Scientist: The target is a phosphopantetheine-binding protein from Negativicutes.

Target sequence: MTEELFLEKMADILDAEDDVTMDAVLADLEEWDSLSVVSYVAMANTSCGKKVNVKDVREAETIQDLYNLLK

Starting minibinder: SNRDYIDLMGRLVGVVAALLRAARRDGTPDDVRAVGTNLGKVKALHRFLLENRRRPERVLADAPANFVEGTLPDLEAVYDIRKRLRRLARQ

The two are predicted to dock like this:
């Protein structure tokens, strides 16, 4: 998955009006909540065939960290 | 870990409960029914995970697969409803 496609999917998950950037801090995103986490895990499985560990998602600090879990 | 997954589901109960209140305020009767049904399923899943928290991590990691088919929450539907209601609130 390219960075561009990933950012599009994250913007959809967050329903963001502004572009989502790789360096955005998850803790600062009000839209990043438990429903968003589950949506990300579902997207990782559907789009990349990755079974992402919830612990790793909770430890992620940035959008970049979430992308790195899919590589 | 088991604790991270259990905690995630517990927080998800709160998020879906808040969505049910928003759906009652701003949504359709179908929205209320769908969110309410899925809130019940998330609560049941969370309770199951709590009751089984001392079992091997493998058992809890497979918890969704261990539920009877059709009792798992439809979180895609819940997500789509939240997205639509948030967009309406911005207008």
């Amino acid at each position: 998955m390219t960075e561009e496609l990933f950012l599009e999917k994250m913007a959809d998950i967050l329903d963001a009006e502004d572009d989502v950037t790789m360096d955005a801090v998850l803790a600062d995103l009000e839209e990043w909540d438990s429903l968003s986490v589950v949506s990300y895990v579902a997207m990782a499985n559907t789009s990349c065939g990755k079974k992402v560990n919830v612990k790793d998602v909770r430890e992620a600090e940035t959008i970049q960290d979430l992308y790195n879990l899919l590589k | 870990s088991n604790r991270d997954y259990i905690d995630l589901m517990g927080r998800l109960v709160g998020v879906v409960a808040a969505l049910l209140r928003a759906a009652r305020r701003d949504g359709t009767p179908d929205d209320v029914r769908a969110v309410g049904t899925n809130l019940g399923k998330v609560k049941a899943l969370h309770r199951f995970l709590l009751e089984n928290r001392r079992r091997p991590e493998r058992v809890l990691a497979d918890a969704p697969a261990n539920f009877v088919e059709g009792t798992l929450p439809d979180l895609e539907a819940v997500y789509d409803i939240r997205k639509r209601l948030r967009r309406l609130a911005r207008q």

None of these binders has been made or assayed, so all structures and outcomes are predictions.

What does P64F do to the starting binder?

Colleague: It ranks better and becomes the reference, the design that variants are built on and compared with. Proline 64, in binder helix 3, has no lasting contact with the target, whereas phenylalanine rests against target V38, V41 and V54. Binder V68 and L72 also reach target A42, and binder E69 hydrogen-bonds to target N45. The ring probably helps by covering the valine patch, and removing proline may steady the helix.

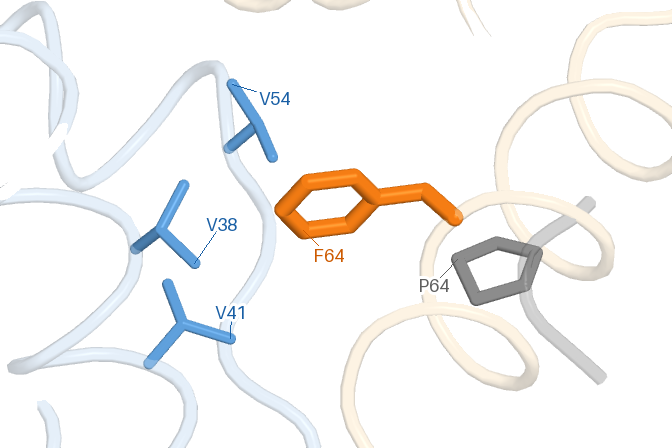
P64F beside target V38, V41 and V54, with the old binder overlaid on the new pose, the old side chain gray, the new one orange and target residues blue. Only one of the repeated predictions is pictured each time, with dashes for its possible hydrogen bonds; a bond that most other predictions lack is treated as absent in the text.

Scientist: What about R82Y, further along that helix?

Colleague: That ranks worse, so arginine stays. Both side chains lie against target L35, but tyrosine cannot make the salt bridge to target D33. Binder R86 also switches its salt bridge from target D33 to D15. This acidic spot seems to prefer a positive partner.

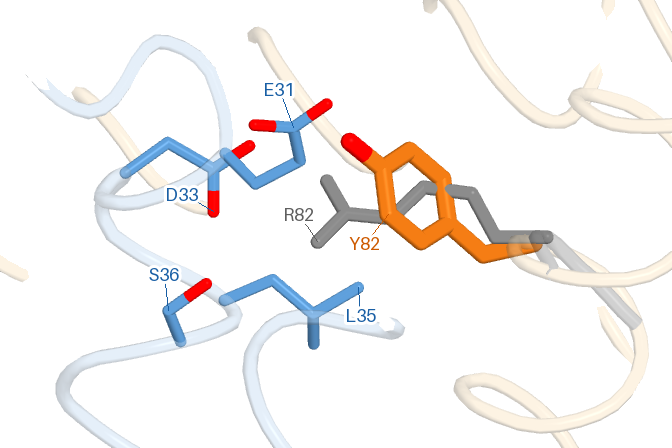
R82Y with target E31, D33, L35 and S36.

Scientist: How does F64M compare?

Colleague: It is inferior by the score, and phenylalanine is kept. Methionine still reaches target V54 but gives up V38 and V41, and binder E69 loses its hydrogen bond to target N45. A slender, flexible chain apparently covers the patch less well than a broad ring.

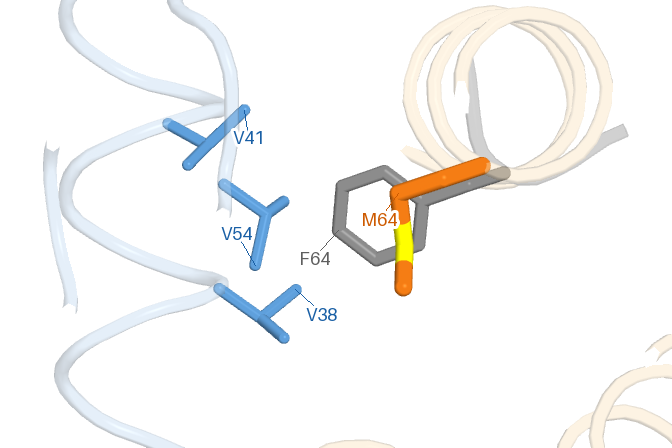
F64M with target V38, V41 and V54.

Scientist: What happens with N38Y, in binder helix 2?

Colleague: It ranks far higher and becomes the reference. Asparagine has no regular target partner, and tyrosine only grazes target L35 and V38, too little to explain so large a gain. Elsewhere, binder V68 now meets target V41, while binder Y79 hydrogen-bonds to target S36 and leans on S39. The new ring may help seat helix 3 against the target, though that is an inference.

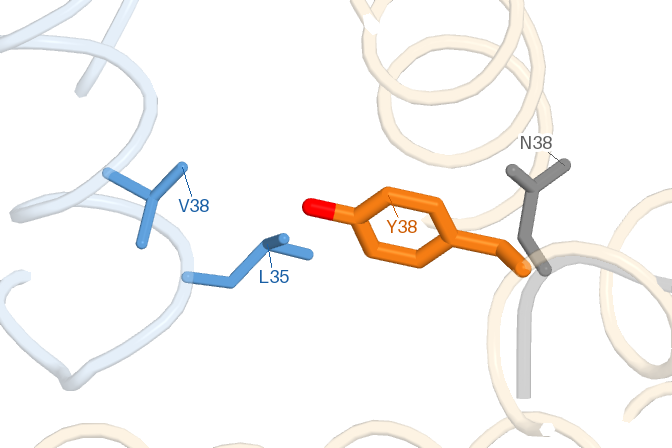
N38Y with target L35 and V38.

Scientist: And reversing a charge with R90D?

Colleague: The ranking is about the same, so the reference stands. Near the end of binder helix 3, arginine forms a salt bridge with target E17, while aspartate finds no stable contact. Binder R86 again trades target D33 for D15. The bridge to E17 looks dispensable, perhaps because water competes well for charges at the edge of an interface.

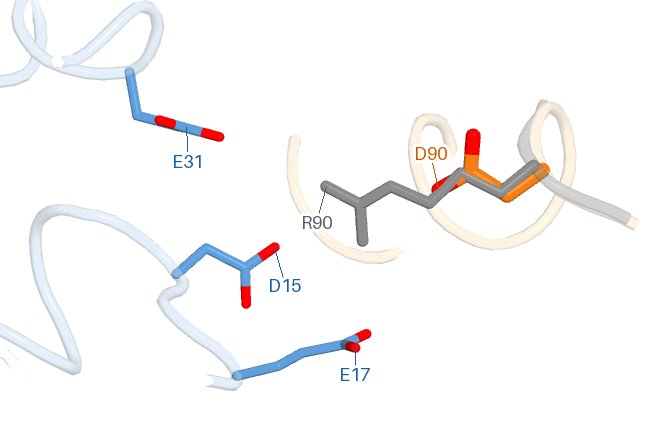
R90D with target D15, E17 and E31.

Scientist: How does R11Q fare in binder helix 1?

Colleague: It ranks about level and is not carried forward. Arginine only brushes target S34, and with glutamine there is a backbone hydrogen bond to it. Binder V15 gains contact with target D33, but packing is lost between binder D4 and target R58, and between binder V68 and target V41. These shifts may offset one another.

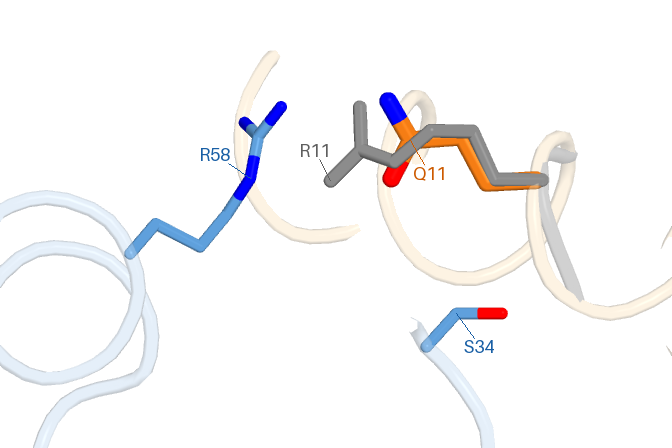
R11Q with target S34 and R58.

Scientist: What does Y79M do?

Colleague: This variant is superior by the score and takes over as the reference. Tyrosine, in binder helix 3, hydrogen-bonds to target S36 and the backbone of I13. Methionine drops those bonds but keeps the packing against target I13, L35 and S39. Binder V15 now meets target D33 and L35, and binder R11 gains a backbone hydrogen bond to target S34, though binder R86 loses its bridge to target D33. A flexible nonpolar chain may fit this spot more easily and let helix 1 settle closer.

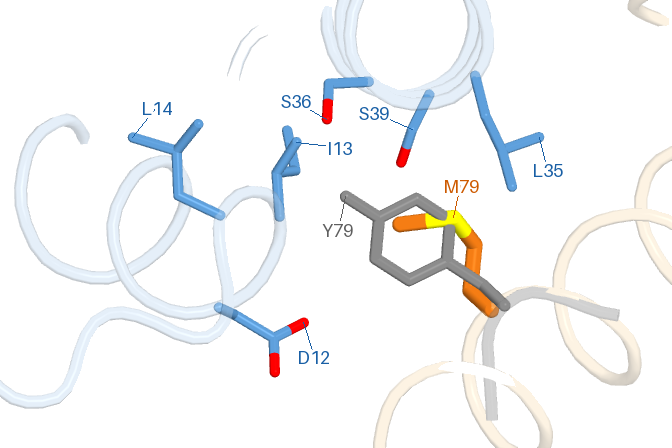
Y79M with target D12, I13, L14, L35, S36 and S39.

Scientist: What if L12Q puts a polar side chain in helix 1?

Colleague: The ranking hardly moves, and leucine stays. Glutamine preserves the backbone hydrogen bond to target S34 and the packing against S34 and L35, adding hydrogen bonds to S34 and the backbone of L35. Binder L72 gains target A42, but binder R11, V15 and F64 lose contacts with target S34, D33 and V38, respectively. The new bonds may only repay those losses and the cost of taking an amide out of water.

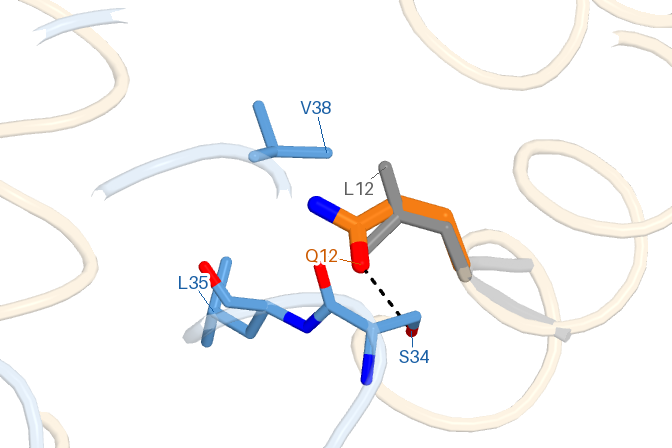
L12Q with target S34, L35 and V38.

Scientist: And R11L?

Colleague: It roughly ties with the reference, which keeps arginine. Either residue makes the backbone hydrogen bond to target S34. Target R58 gains a salt bridge from binder D7 and loses its packing with binder D4. Since glutamine is also neutral here, the side chain at binder position 11 seems to matter little.

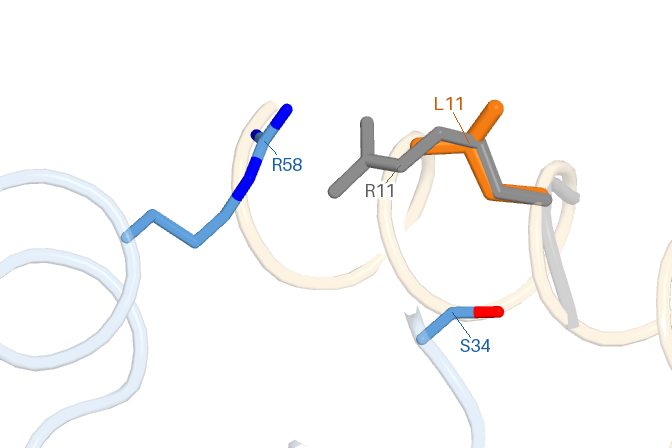
R11L with target S34 and R58.

Scientist: Where does R3Q land?

Colleague: About even with the reference, so it is set aside. Neither residue at this early position in helix 1 engages the target consistently. Binder R90 stops resting against target E17, at no evident cost.

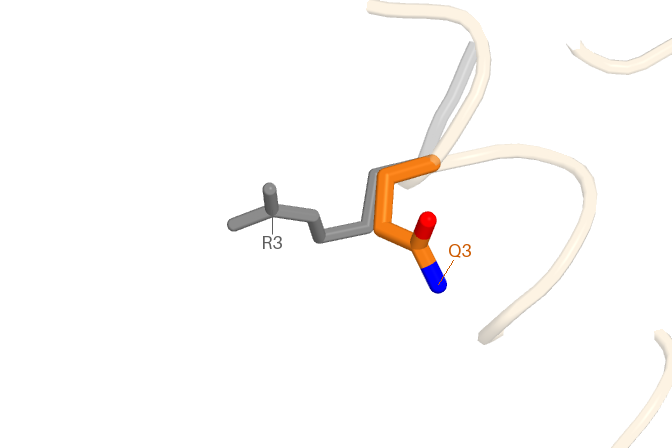
R3Q, with no target residue near enough to be drawn.

Scientist: What about its neighbor, with D4A?

Colleague: It ranks much the same, and aspartate is retained. Aspartate lies against target K55 and R58 and forms a salt bridge with R58, while alanine merely skims those residues and V54. Binder D7 picks up a bridge to target R58, which may compensate.

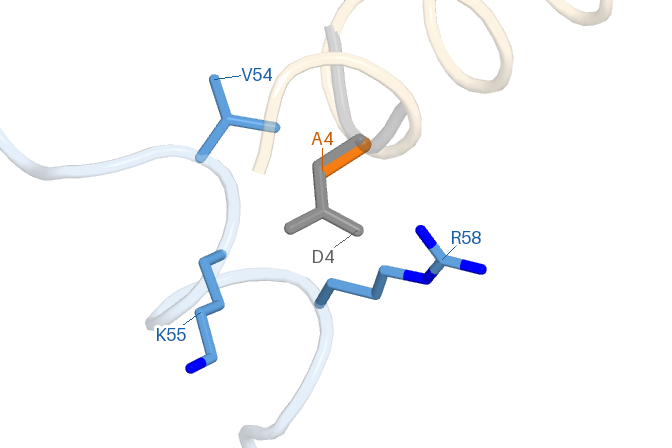
D4A with target V54, K55 and R58.

Scientist: How does R82K do?

Colleague: There is no real change in rank, so arginine remains. Lysine keeps the salt bridge to target D33 and adds one to E31, but gives up the packing with L35 and the hydrogen bond to S36. Binder R86 gains bridges to target D15 and E31, and binder M79 loses target S39. With lysine tolerated and tyrosine ranking lower, positive charge looks like the useful feature here.

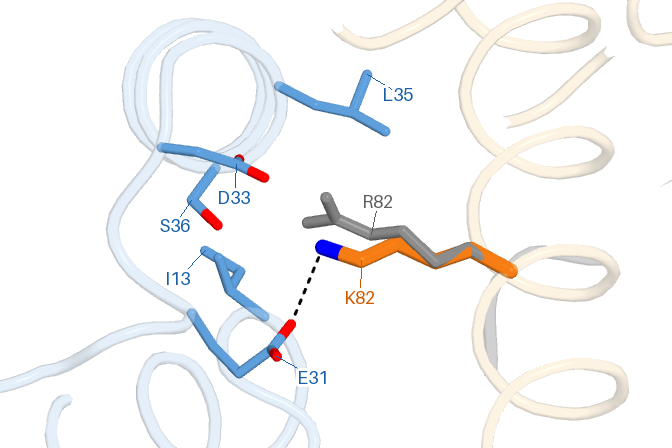
R82K with target I13, E31, D33, L35 and S36.

Scientist: What does adding a charge with A61R do?

Colleague: It leaves the ranking about where it is and is not adopted. Neither alanine nor arginine holds a target contact from this site in helix 3. Binder E69 gains a salt bridge to target K51 and binder F64 slips off target V38, with little net effect.

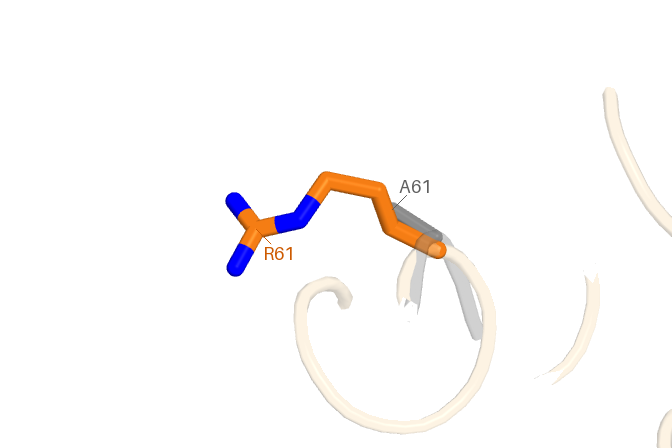
A61R, with no target residue close enough to show.

Scientist: And D4Q?

Colleague: It ranks on a par with the reference, which is unchanged. Glutamine stays against target K55 and replaces the salt bridge to R58 with hydrogen bonds, one involving the backbone. Binder D7 now bridges to target R58, and binder D7 and L8 both nestle against it, so that arginine seems well served either way.

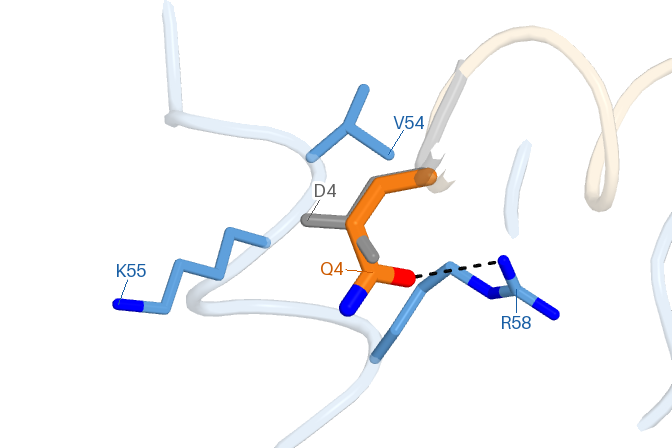
D4Q with target V54, K55 and R58.

Scientist: What comes of removing a hydroxyl with Y5F?

Colleague: The two rank about equally, and tyrosine stays. Either ring in helix 1 sits against target V54, suggesting that the hydroxyl adds little. Binder F64 loses touch with target V38 without a clear penalty.

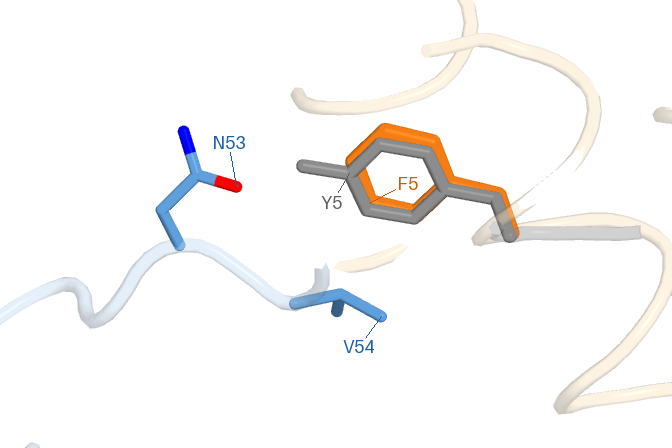
Y5F with target N53 and V54.

Scientist: How about L75I, in helix 3?

Colleague: It ranks neither clearly higher nor lower, so leucine is kept. Leucine contacts target V38, and isoleucine reaches L35 and S39 as well. Binder L72 gains target A42, while binder R90 loses its packing with target E17. A nonpolar chain of the same size seems to serve equally well despite its different branching.

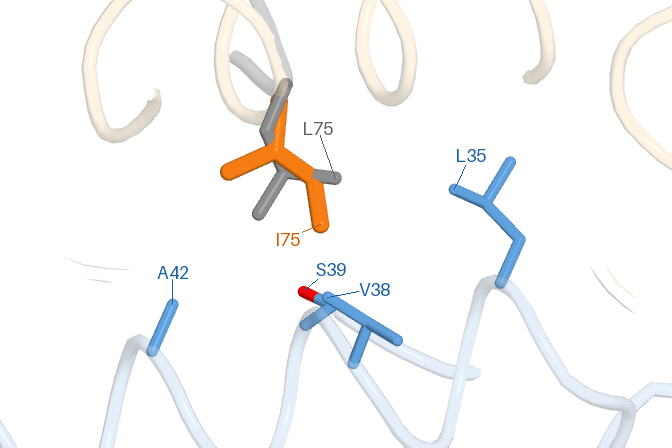
L75I with target L35, V38, S39 and A42.

Scientist: And L75F at the same position?

Colleague: That ranks lower and is dropped. Like isoleucine, the ring adds target L35 and S39 to the contact with V38. However, binder F64 loses target V38, binder V68 loses target V41, and binder R11 loses its backbone hydrogen bond to target S34. The extra bulk probably pushes other parts of the binder away from the surface.

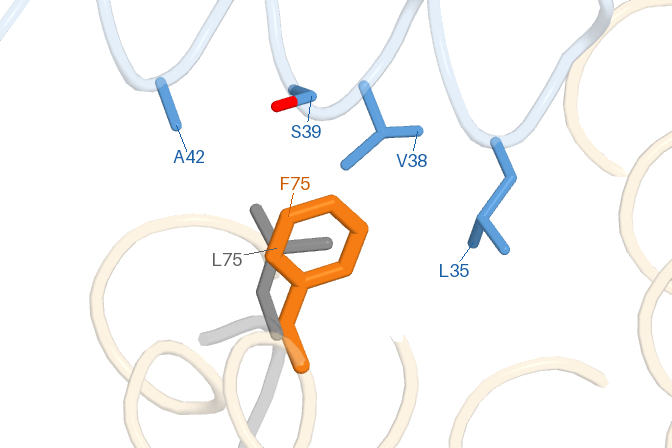
L75F with target L35, V38, S39 and A42.

Scientist: What does S1N do?

Colleague: The rank is essentially unchanged, and serine stays. Serine, in the loop at the binder's N-terminus, has no settled target contact, and asparagine makes only a glancing one with target K55. Binder L72 gains target A42, to no apparent benefit.

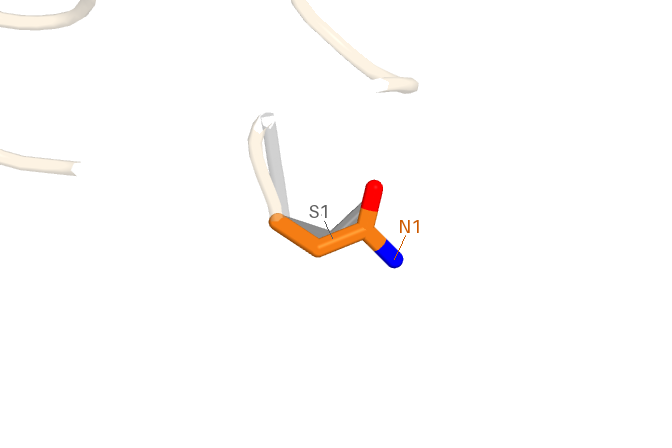
S1N, with no target residue within drawing range.

Scientist: How does D4N compare?

Colleague: It ranks about the same, so the reference keeps aspartate. Asparagine retains the packing against target K55 and R58 and exchanges the salt bridge for hydrogen bonds to R58, one through the backbone. Binder R11 also comes near the like charge of target R58. As alanine and glutamine are tolerated too, binder position 4 appears not to need a charge.

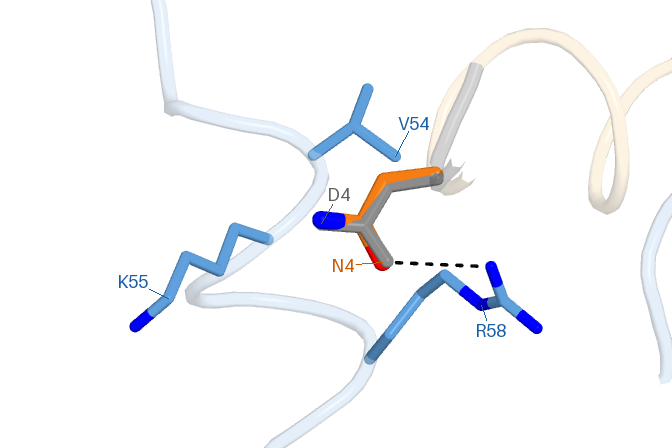
D4N with target V54, K55 and R58.

Scientist: Which design ranks highest overall?

Colleague: The one carrying P64F+N38Y+Y79M. It ranks far better than the start, and its interface is predicted with confidence.

Final sequence: SNRDYIDLMGRLVGVVAALLRAARRDGTPDDVRAVGTYLGKVKALHRFLLENRRRPERVLADAFANFVEGTLPDLEAVMDIRKRLRRLARQ

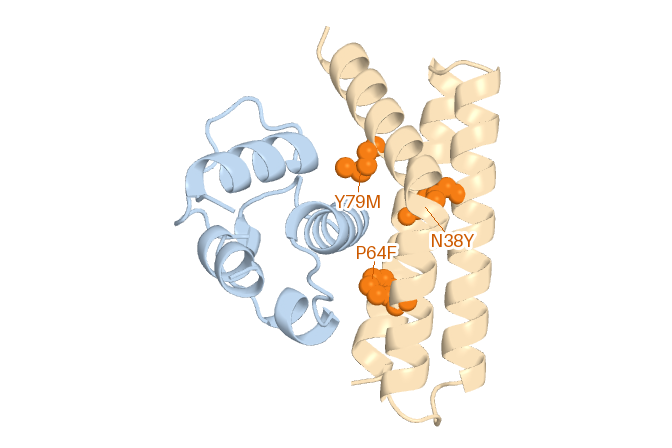
The final complex, with the target pale blue, the binder pale orange and the side chains of P64F+N38Y+Y79M as orange spheres.

Scientist: So what does this target want from a binder?

Colleague: The predictions favor well-fitted nonpolar side chains along binder helix 3: phenylalanine at 64 over target V38, V41 and V54, leucine or isoleucine at 75 against target V38, and methionine at 79 against target I13, L35 and S39. They strongly favor tyrosine over asparagine at binder position 38, although its direct contacts do not explain why. They also favor arginine or lysine at binder position 82, facing target D33. From helix 1, binder Y5, L8, L12 and V15 extend the modelled packing over target S34, L35, V37 and V54.

The choices to avoid in the binder, by these predictions, are proline or methionine at 64, phenylalanine at 75, and tyrosine at 79 or 82. Binder positions 1, 3, 4, 5, 11, 12, 61 and 90 tolerate the mutations tried, and extra hydrogen bonds or salt bridges do not by themselves promise stronger predicted binding.